# Shaping a nanobody against PqqD

Our target is coenzyme PQQ synthesis protein D, or PqqD, from Pseudonocardiaceae. The site spans several strands and a neighbouring helical surface, with a mix of hydrophobic and charged side chains.

Here is the target: MRVRASDISARTIGDETIVLSLSTSKYFTITGVGTRLFELLAEDRSLDDLVGAITSEYEIDADTARRDIEAFLGRLRDAELLH

And here is our starting nanobody: EVQLVESGGGLVQPGGSLRLSCAASGRTFSIIIMAWYRQAPGKGRELVAGIIGYDTTAYADSVKGRFTISRDNAKNTLYLQMNSLRPEDTAVYYCVAVRRVRGRGFVVPELGLDYWGQGTLVTVSS

Co-folded model of the target and the binder:
């Protein structure tokens, strides 16, 4: 899984990442752990890779992290932001 | 709330230029995205150009090199300089502003954070 690189523009301002998707004509605001996940998805990552990274960097158990990451990836997929 | 008023549309020949303006008023201090969308007859709205904050710009491929978006904070005004206009640029152009709401993890337009102007018509025809 990887964030689509073409036809998007993103900028981190404070603790948020703002995304413009030119191909879908949509915009998004990503905050908190989602900003870190979006950064990690600049390269190909598995769900296990993302869970491992988040549980090593944040005080969160693996089951909660997996559910939250799956929900976030679902939103990215619905927004057509994932390869 | 935020109010947006577009101006500068009109009839122009192919190869011509127009400058669109969008005056923002109301609760403008939290605006994080401003953008121009357009809607041609029988088509959906498309994002033409956007600016994140005051300096990060993005353009649809169809307008790159011809259109320039800019934002003047002192005047709370968004601009679109449109050069080398083509018949396919004919559309109603909408100014859009999106407010920043802290604590939201993922935001889509239908969540009520975006404000739209009434639109200004641009016609490119011989």
């Amino acid at each position: 899984m990887r964030v689509r690189a073409s036809d998007i523009s993103a900028r981190t301002i404070g603790d948020e990442t703002i995304v413009l998707s030119l191909s879908t004509s949509k915009y998004f605001t990503i905050t908190g752990v989602g900003t870190r996940l979006f950064e990690l998805l600049a390269e190909d990552r598995s769900l296990d890779d993302l869970v491992g990274a988040i549980t090593s960097e944040y005080e969160i158990d693996a089951d909660t992290a997996r559910r939250d990451i799956e929900a976030f990836l679902g939103r990215l997929r619905d927004a057509e932001l994932l390869h | 709330e935020v109010q947006l008023v577009e101006s500068g549309g009109g009839l122009v020949q192919p190869g011509g230029s127009l400058r669109l303006s969008c005056a923002a008023s109301g609760r403008t201090f939290s605006i994080i995205i401003m953008a121009w969308y357009r809607q041609a007859p029988g088509k959906g709205r498309e994002l033409v150009a956007g600016i994140i904050g005051y300096d990060t710009t993005a353009y649809a491929d169809s307008v790159k090199g011809r259109f320039t978006i800019s934002r003047d904070n002192a005047k709370n005004t968004l601009y679109l300089q449109m050069n080398s206009l083509r018949p396919e640029d004919t559309a109603v152009y909408y100014c859009v502003a999106v407010r920043r709401v802290r604590g939201r993890g993922f935001v889509v337009p239908e969540l009520g954070l975006d404000y739209w102007g009434q639109g200004t018509l641009v016609t490119v025809s011989s």

Every structure and outcome you'll meet is computed, and none is measured. I'll always identify target residues as such, so the rest are the nanobody's, and numbering is sequential along each chain. At the outset, all three binding loops, CDR1 to CDR3, touch PqqD, as does some framework.

## V107Q

If V107Q is tested, it should come out about level with the starting design. In CDR3, either residue rests against target T29 and shares a backbone hydrogen bond with it, which needs no particular side chain. We keep valine.

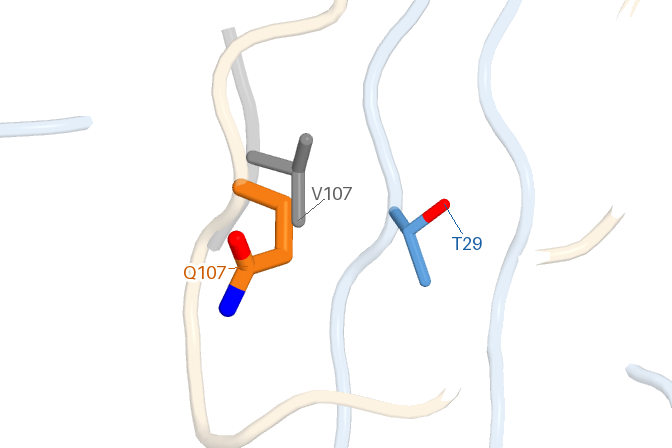
V107Q beside target T29, with the old side chain gray, the new one orange and the target blue. The close-ups each come from a single predicted structure, whose polar contacts are dashed; the description keeps to bonds found in a majority of the models.

## I32W, G53A, D55G and R100L

I'd call this mutant a heavy loser for predicted binding. It has no reliable pose, so we can only consider what is replaced: I32 against target I13 and I18, and salt bridges from D55 and R100 to target R11 and E16. Losing those charges plausibly hurts.

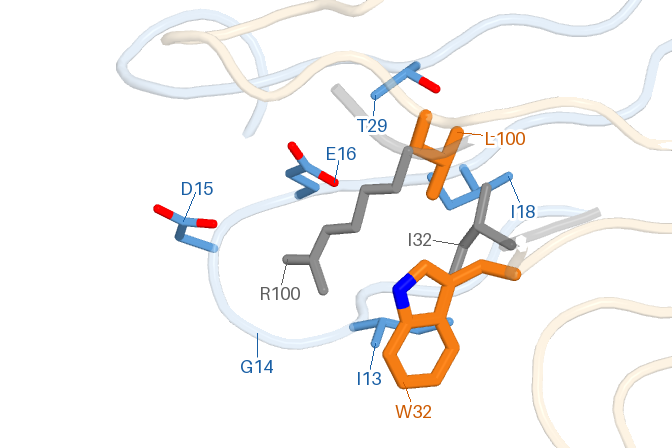
R100L and I32W laid onto the earlier pose, near target I13, E16 and I18.

## T56Y and V107Y

Given T56Y and V107Y, we'd expect essentially unaltered binding. Position 56 trades its hydrogen bond to target R11 for one to the backbone of target A10, while position 107 leaves target T29 for R75. Gains and losses may cancel, and we keep neither mutation.

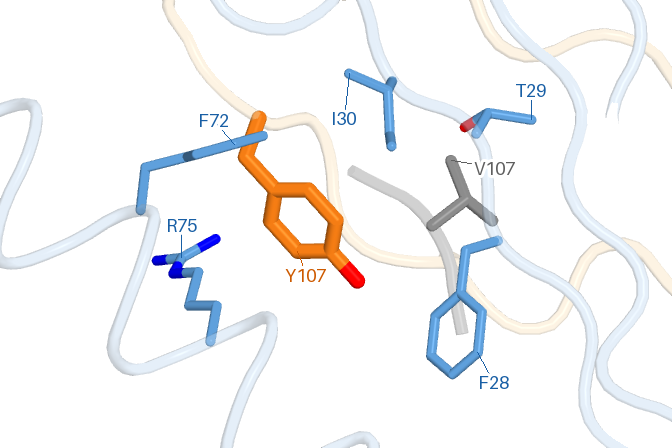
V107Y near target T29 and R75, with the old binder laid onto the new pose.

## V101H, R102Y and G105I

This CDR3 mutant classifies as affinity-reducing in the prediction. Beforehand, V101 grazes target E16, R102 pairs with target D15, and the G105 backbone bonds to target T31. No dependable pose emerges afterward, so lost charge or flexibility is only a guess.

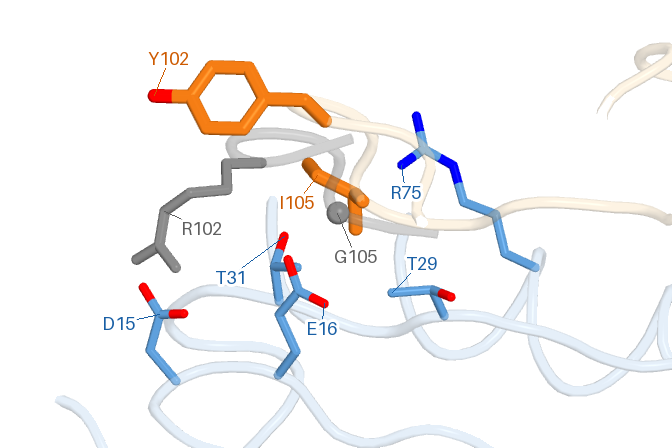
G105I and R102Y, with target D15, E16 and T31.

## G53L, V108F and L113N

This form of the binder is predicted to grip more tightly, and becomes the best design so far. Where glycine had no steady contact, L53 in CDR2 reaches target R11, I13 and I18. Position 108 goes from grazing target Y27 to leaning on target F28, while 113 still has no steady partner. Added hydrophobic contact is a plausible reason.

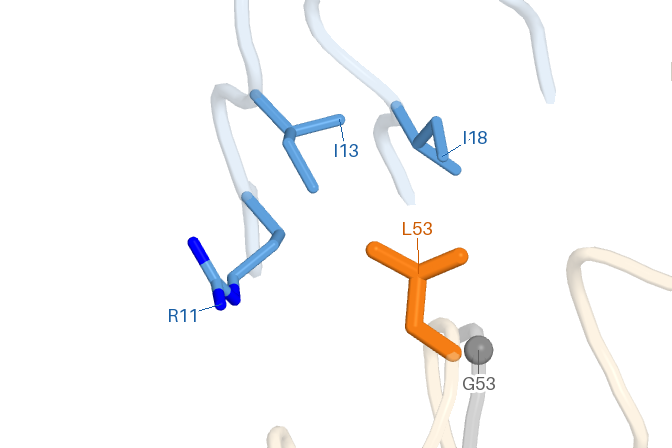
G53L with target R11, I13 and I18.

## V98F, R100A, V107L and P109V

If tested, this mutant should fall far behind the best design so far. It alters V98 and P109, both against target Y27, and V107, backbone-bonded to target T29, and removes the charge facing target E16. Without a trustworthy pose, I can't apportion blame.

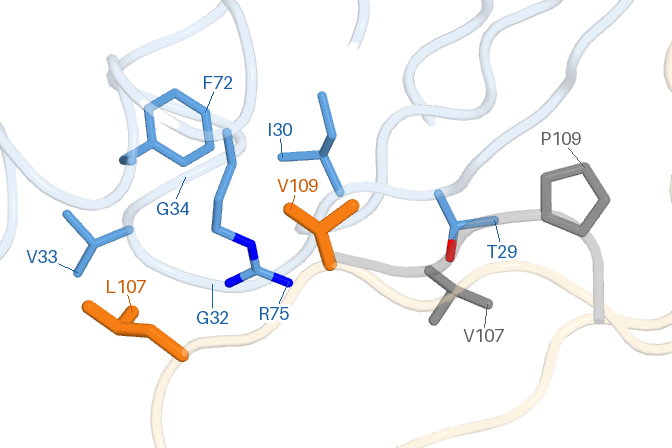
V107L and P109V laid onto the earlier pose, near target T29, F72 and R75.

## A58G and F108D

I'd call this pair a predicted winner, and we carry both forward. Position 108 gives up target F28 and just brushes target R75, while G58 loses a faint touch on target L20. Next door, the T57 backbone gains a hydrogen bond to target S9. Perhaps glycine lets CDR2 settle, though neither mutation is tested alone.

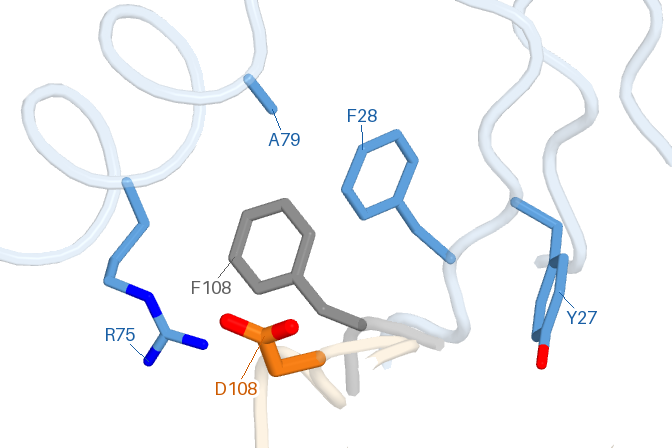
F108D with target Y27, F28, R75 and A79.

## D108F and D114E

Given D108F and D114E, we'd expect diminished binding. F108 reaches target F28, I30 and R75, but F106 loses target F28, I30 and L76, so the two rings may be competing. E114 keeps the hydrogen bond to target Y27 but no longer nestles against it.

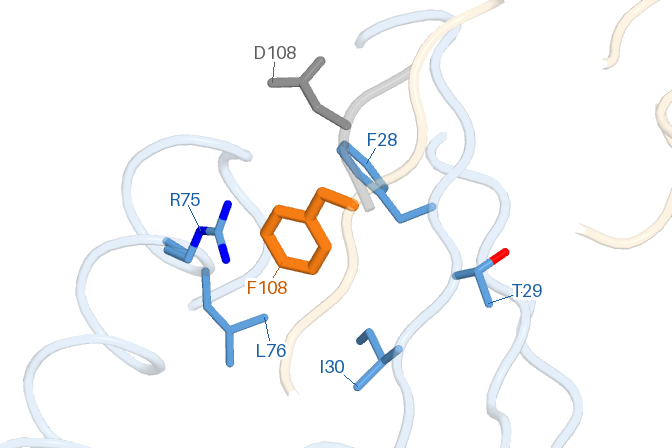
D108F with target F28, I30, R75 and L76.

## P109R

For P109R, the computed classification is affinity-reducing. Proline sits against target Y27, whereas arginine only skims target Y27, F28 and T29. This suggests that giving up proline's contact is costly when nothing substantial replaces it.

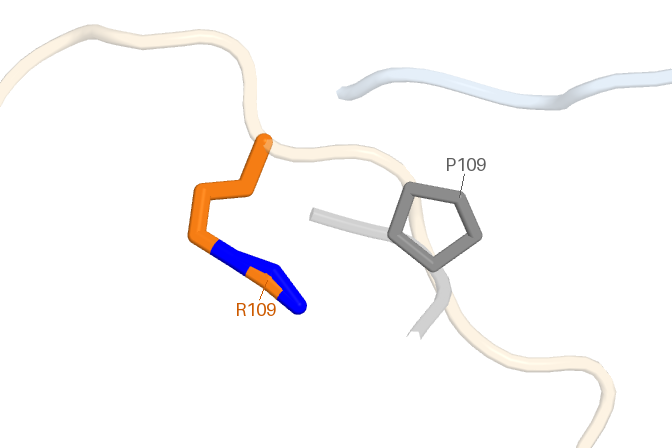
P109R, with the old binder laid onto the new pose and no target residue close enough to draw.

## D108F, P109T and D114E

This form is predicted to grip far less tightly. F108 spreads across target F28, I30 and the helix around R75, and position 109 swaps target Y27 for a backbone bond to target T29. Meanwhile, position 114 loses its hydrogen bond to target Y27, and G105 its bond to target T31. So mixed a picture doesn't explain so large a drop.

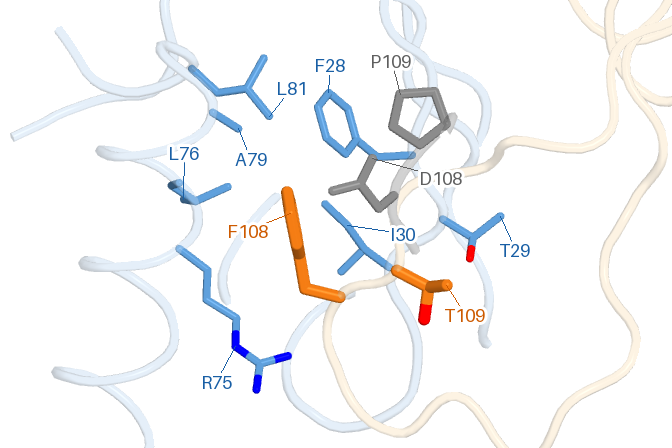
D108F and P109T near target F28, T29 and R75, with the old binder laid onto the new pose.

## G58A, G103Y and P109T

If tested, this mutant should trail the best design so far by a long way. A58 meets target L22 and the Y103 backbone bonds to target T31, but the pose shifts, taking position 109 from target Y27 to F72 and R75. T57 and G105 lose their backbone bonds to target S9 and T31, which may outweigh the gains.

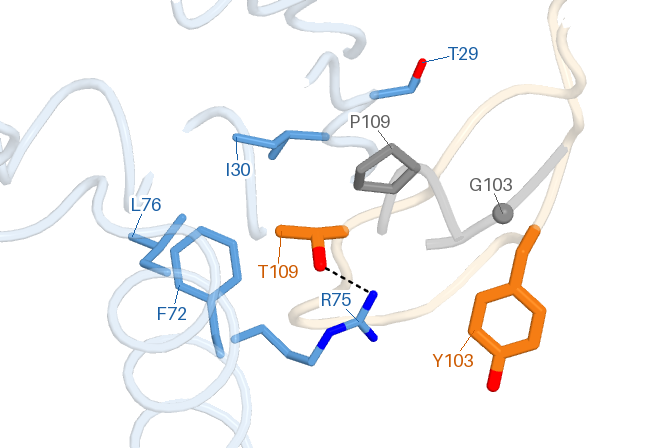
P109T and G103Y near target T29, F72 and R75, with the old binder laid onto the new pose.

## R100Q, P109M and D114E

I'd call this mutant a loser for predicted binding. M109 extends its contact from target Y27 to F28 and T29. However, the salt bridge to target E16 becomes an ordinary hydrogen bond from Q100, and E114 fits less closely against target Y27. Either could contribute.

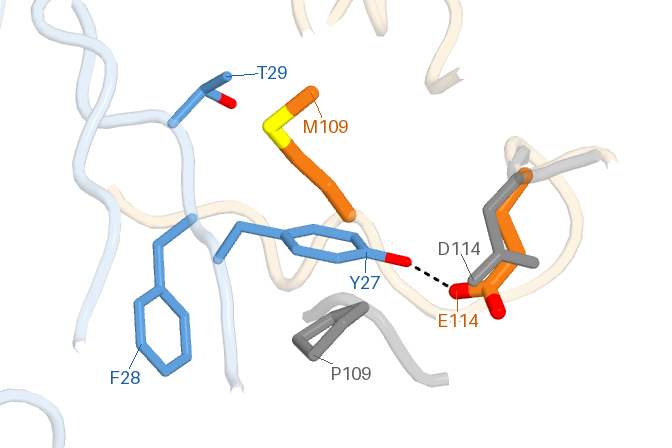
P109M and D114E with target Y27, F28 and T29.

## G103N, D108F, P109T and G112T

Given these four mutations, we'd expect improved binding, and all carry forward. Where aspartate only brushed target R75, F108 covers a hydrophobic patch of target F28, I30, L76, A79 and L81. T109 pairs backbones with target T29, while N103 and T112 make no steady contact.

We've seen D108F and P109T fare far worse alongside D114E. Keeping D114, or reshaping the loop by replacing two glycines, may make the difference.

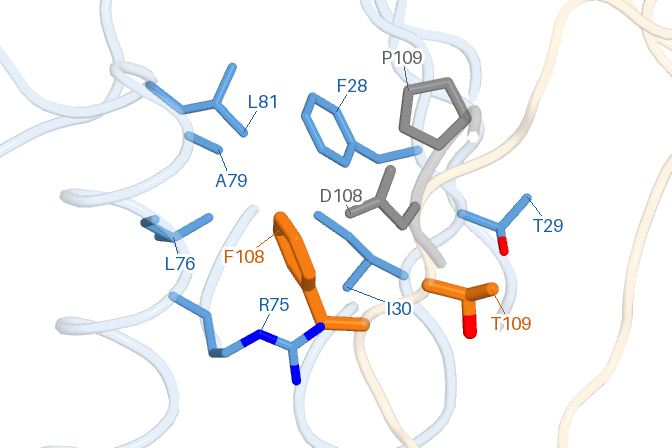
D108F and P109T near target F28, T29, I30 and L76, with the old binder laid onto the new pose.

## D55Q and E110L

This pair falls in the predicted affinity-reducing class. Q55 still hydrogen-bonds to target R11, and L110 lies against target K26 and F28. The salt bridges to target R11 and K26 are both gone, though, which plausibly accounts for the decline.

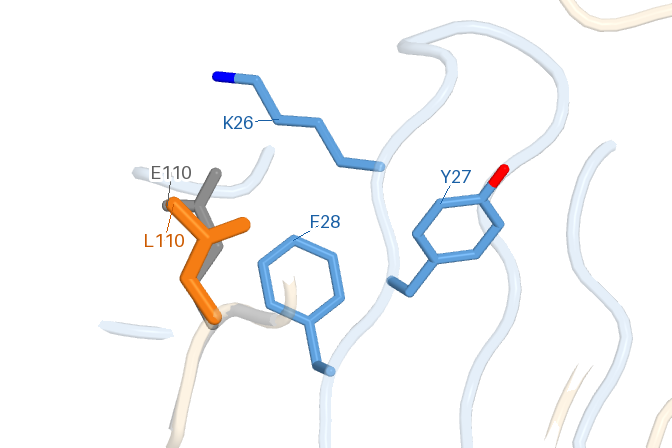
E110L with target K26, Y27 and F28.

## F106Q

The F106Q form is predicted to hold on more tightly, so we keep it. With F108 in the hydrophobic patch, F106 offers only a backbone bond to target T31, which glutamine preserves. A polar side chain probably suits a position that has left the patch. Elsewhere, N103 gains a hydrogen bond to target T31, while E110 loses its salt bridge to target K26.

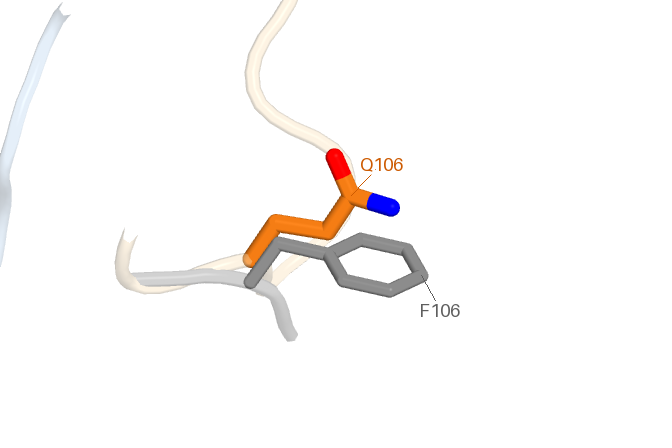
F106Q, with no target residue close enough to draw.

## L53G and T109Y

If tested, this pair should roughly match the best design so far, which stays as it is. Position 53 loses target I13 and I18, but I32 regains the former. Y109 keeps the backbone bond to target T29 and also leans on it. These changes may offset each other.

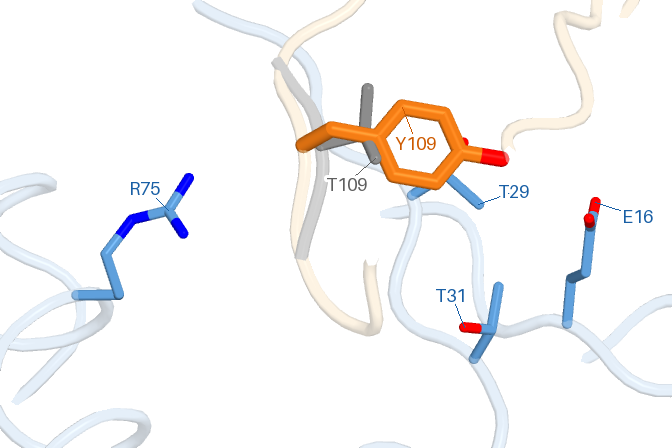
T109Y with target E16, T29, T31 and R75.

## V98R and N103Y

I'd call this pair a predicted loser, by a wide margin. Position 98 loses target Y27, and Y37 loses its hydrogen bond to that same ring. Position 103 exchanges its bond to target T31 for contact with target T29. I suspect a long, charged arginine fits poorly in valine's place.

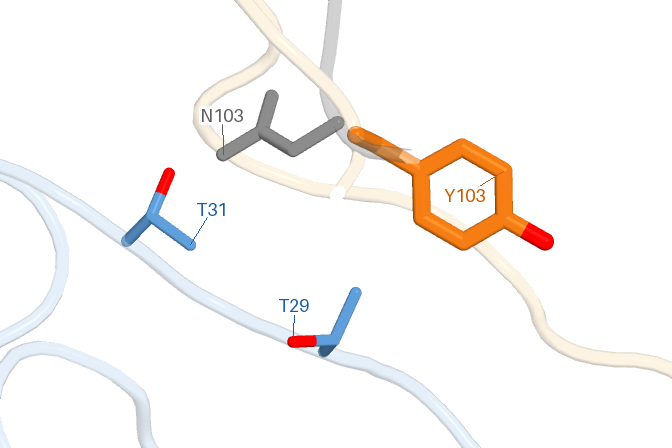
N103Y with target T29 and T31.

## G58V, R100N, Q106H and T109N

Given this set, we'd expect weaker binding. V58 fits more closely against target S9, L20 and L22, and positions 106 and 109 keep their backbone bonds. But N100 offers target E16 a hydrogen bond in place of a salt bridge, and N103 lets go of target T31. Both are plausible costs.

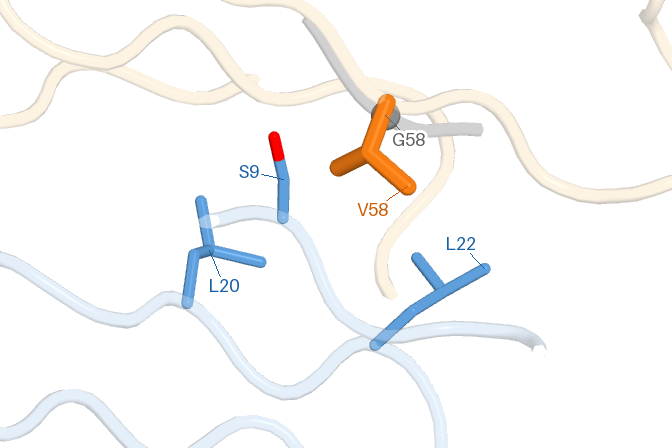
G58V with target S9, L20 and L22.

## T56V

T56V classifies as affinity-neutral in the prediction. Threonine and valine are similar in shape and both rest against target R11, so the hydroxyl seems dispensable here. Threonine stays.

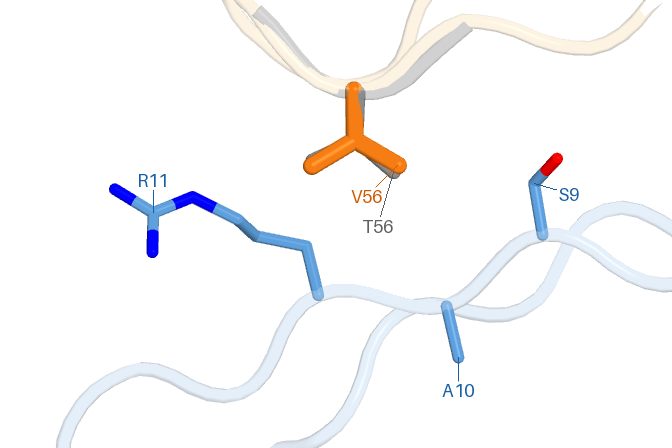
T56V with target S9, A10 and R11.

## What PqqD wants from a binder

The overall best is the design reached with F106Q, predicted to bind far better than the start. It carries G53L, A58G, G103N, F106Q, V108F, P109T, G112T and L113N.

Here is its sequence: EVQLVESGGGLVQPGGSLRLSCAASGRTFSIIIMAWYRQAPGKGRELVAGIILYDTTGYADSVKGRFTISRDNAKNTLYLQMNSLRPEDTAVYYCVAVRRVRNRGQVFTELTNDYWGQGTLVTVSS

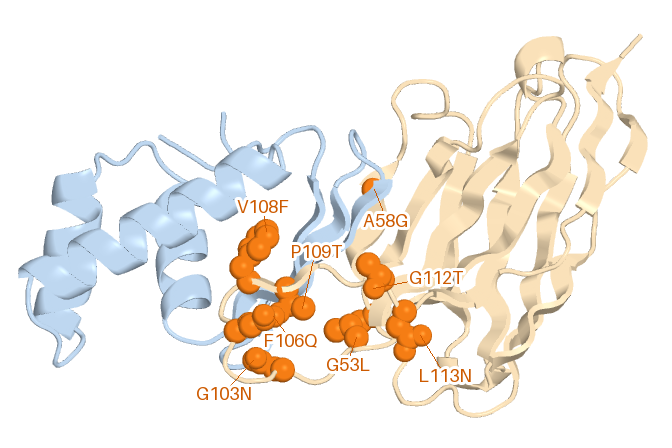
The whole final complex, with the target pale blue, the binder pale orange and side chains that differ from the start as orange spheres.

The predictions favor a CDR3 that runs along the target's strand, with positions 107, 109 and 111 pairing backbones with target T31, T29 and Y27. They favor a single aromatic anchor, F108, in the patch between target F28 and the helix, with polar glutamine at 106.

They also favor hydrophobic side chains at 32, 33, 52 and 53 around target I18, although L53 can be lost alongside T109Y at little cost. Compact V98 suits target Y27, and charged D55 and R100 complement target R11 and E16. Position 56 is tolerant, while 58 seems best left small.

They disfavor arginine in place of P109. Neutralizing D55 or R100, enlarging V98 and lengthening D114 also look worth avoiding, though each appears only alongside other mutations. Above all, the predictions favor added contact only when the rest of the loop can accommodate it.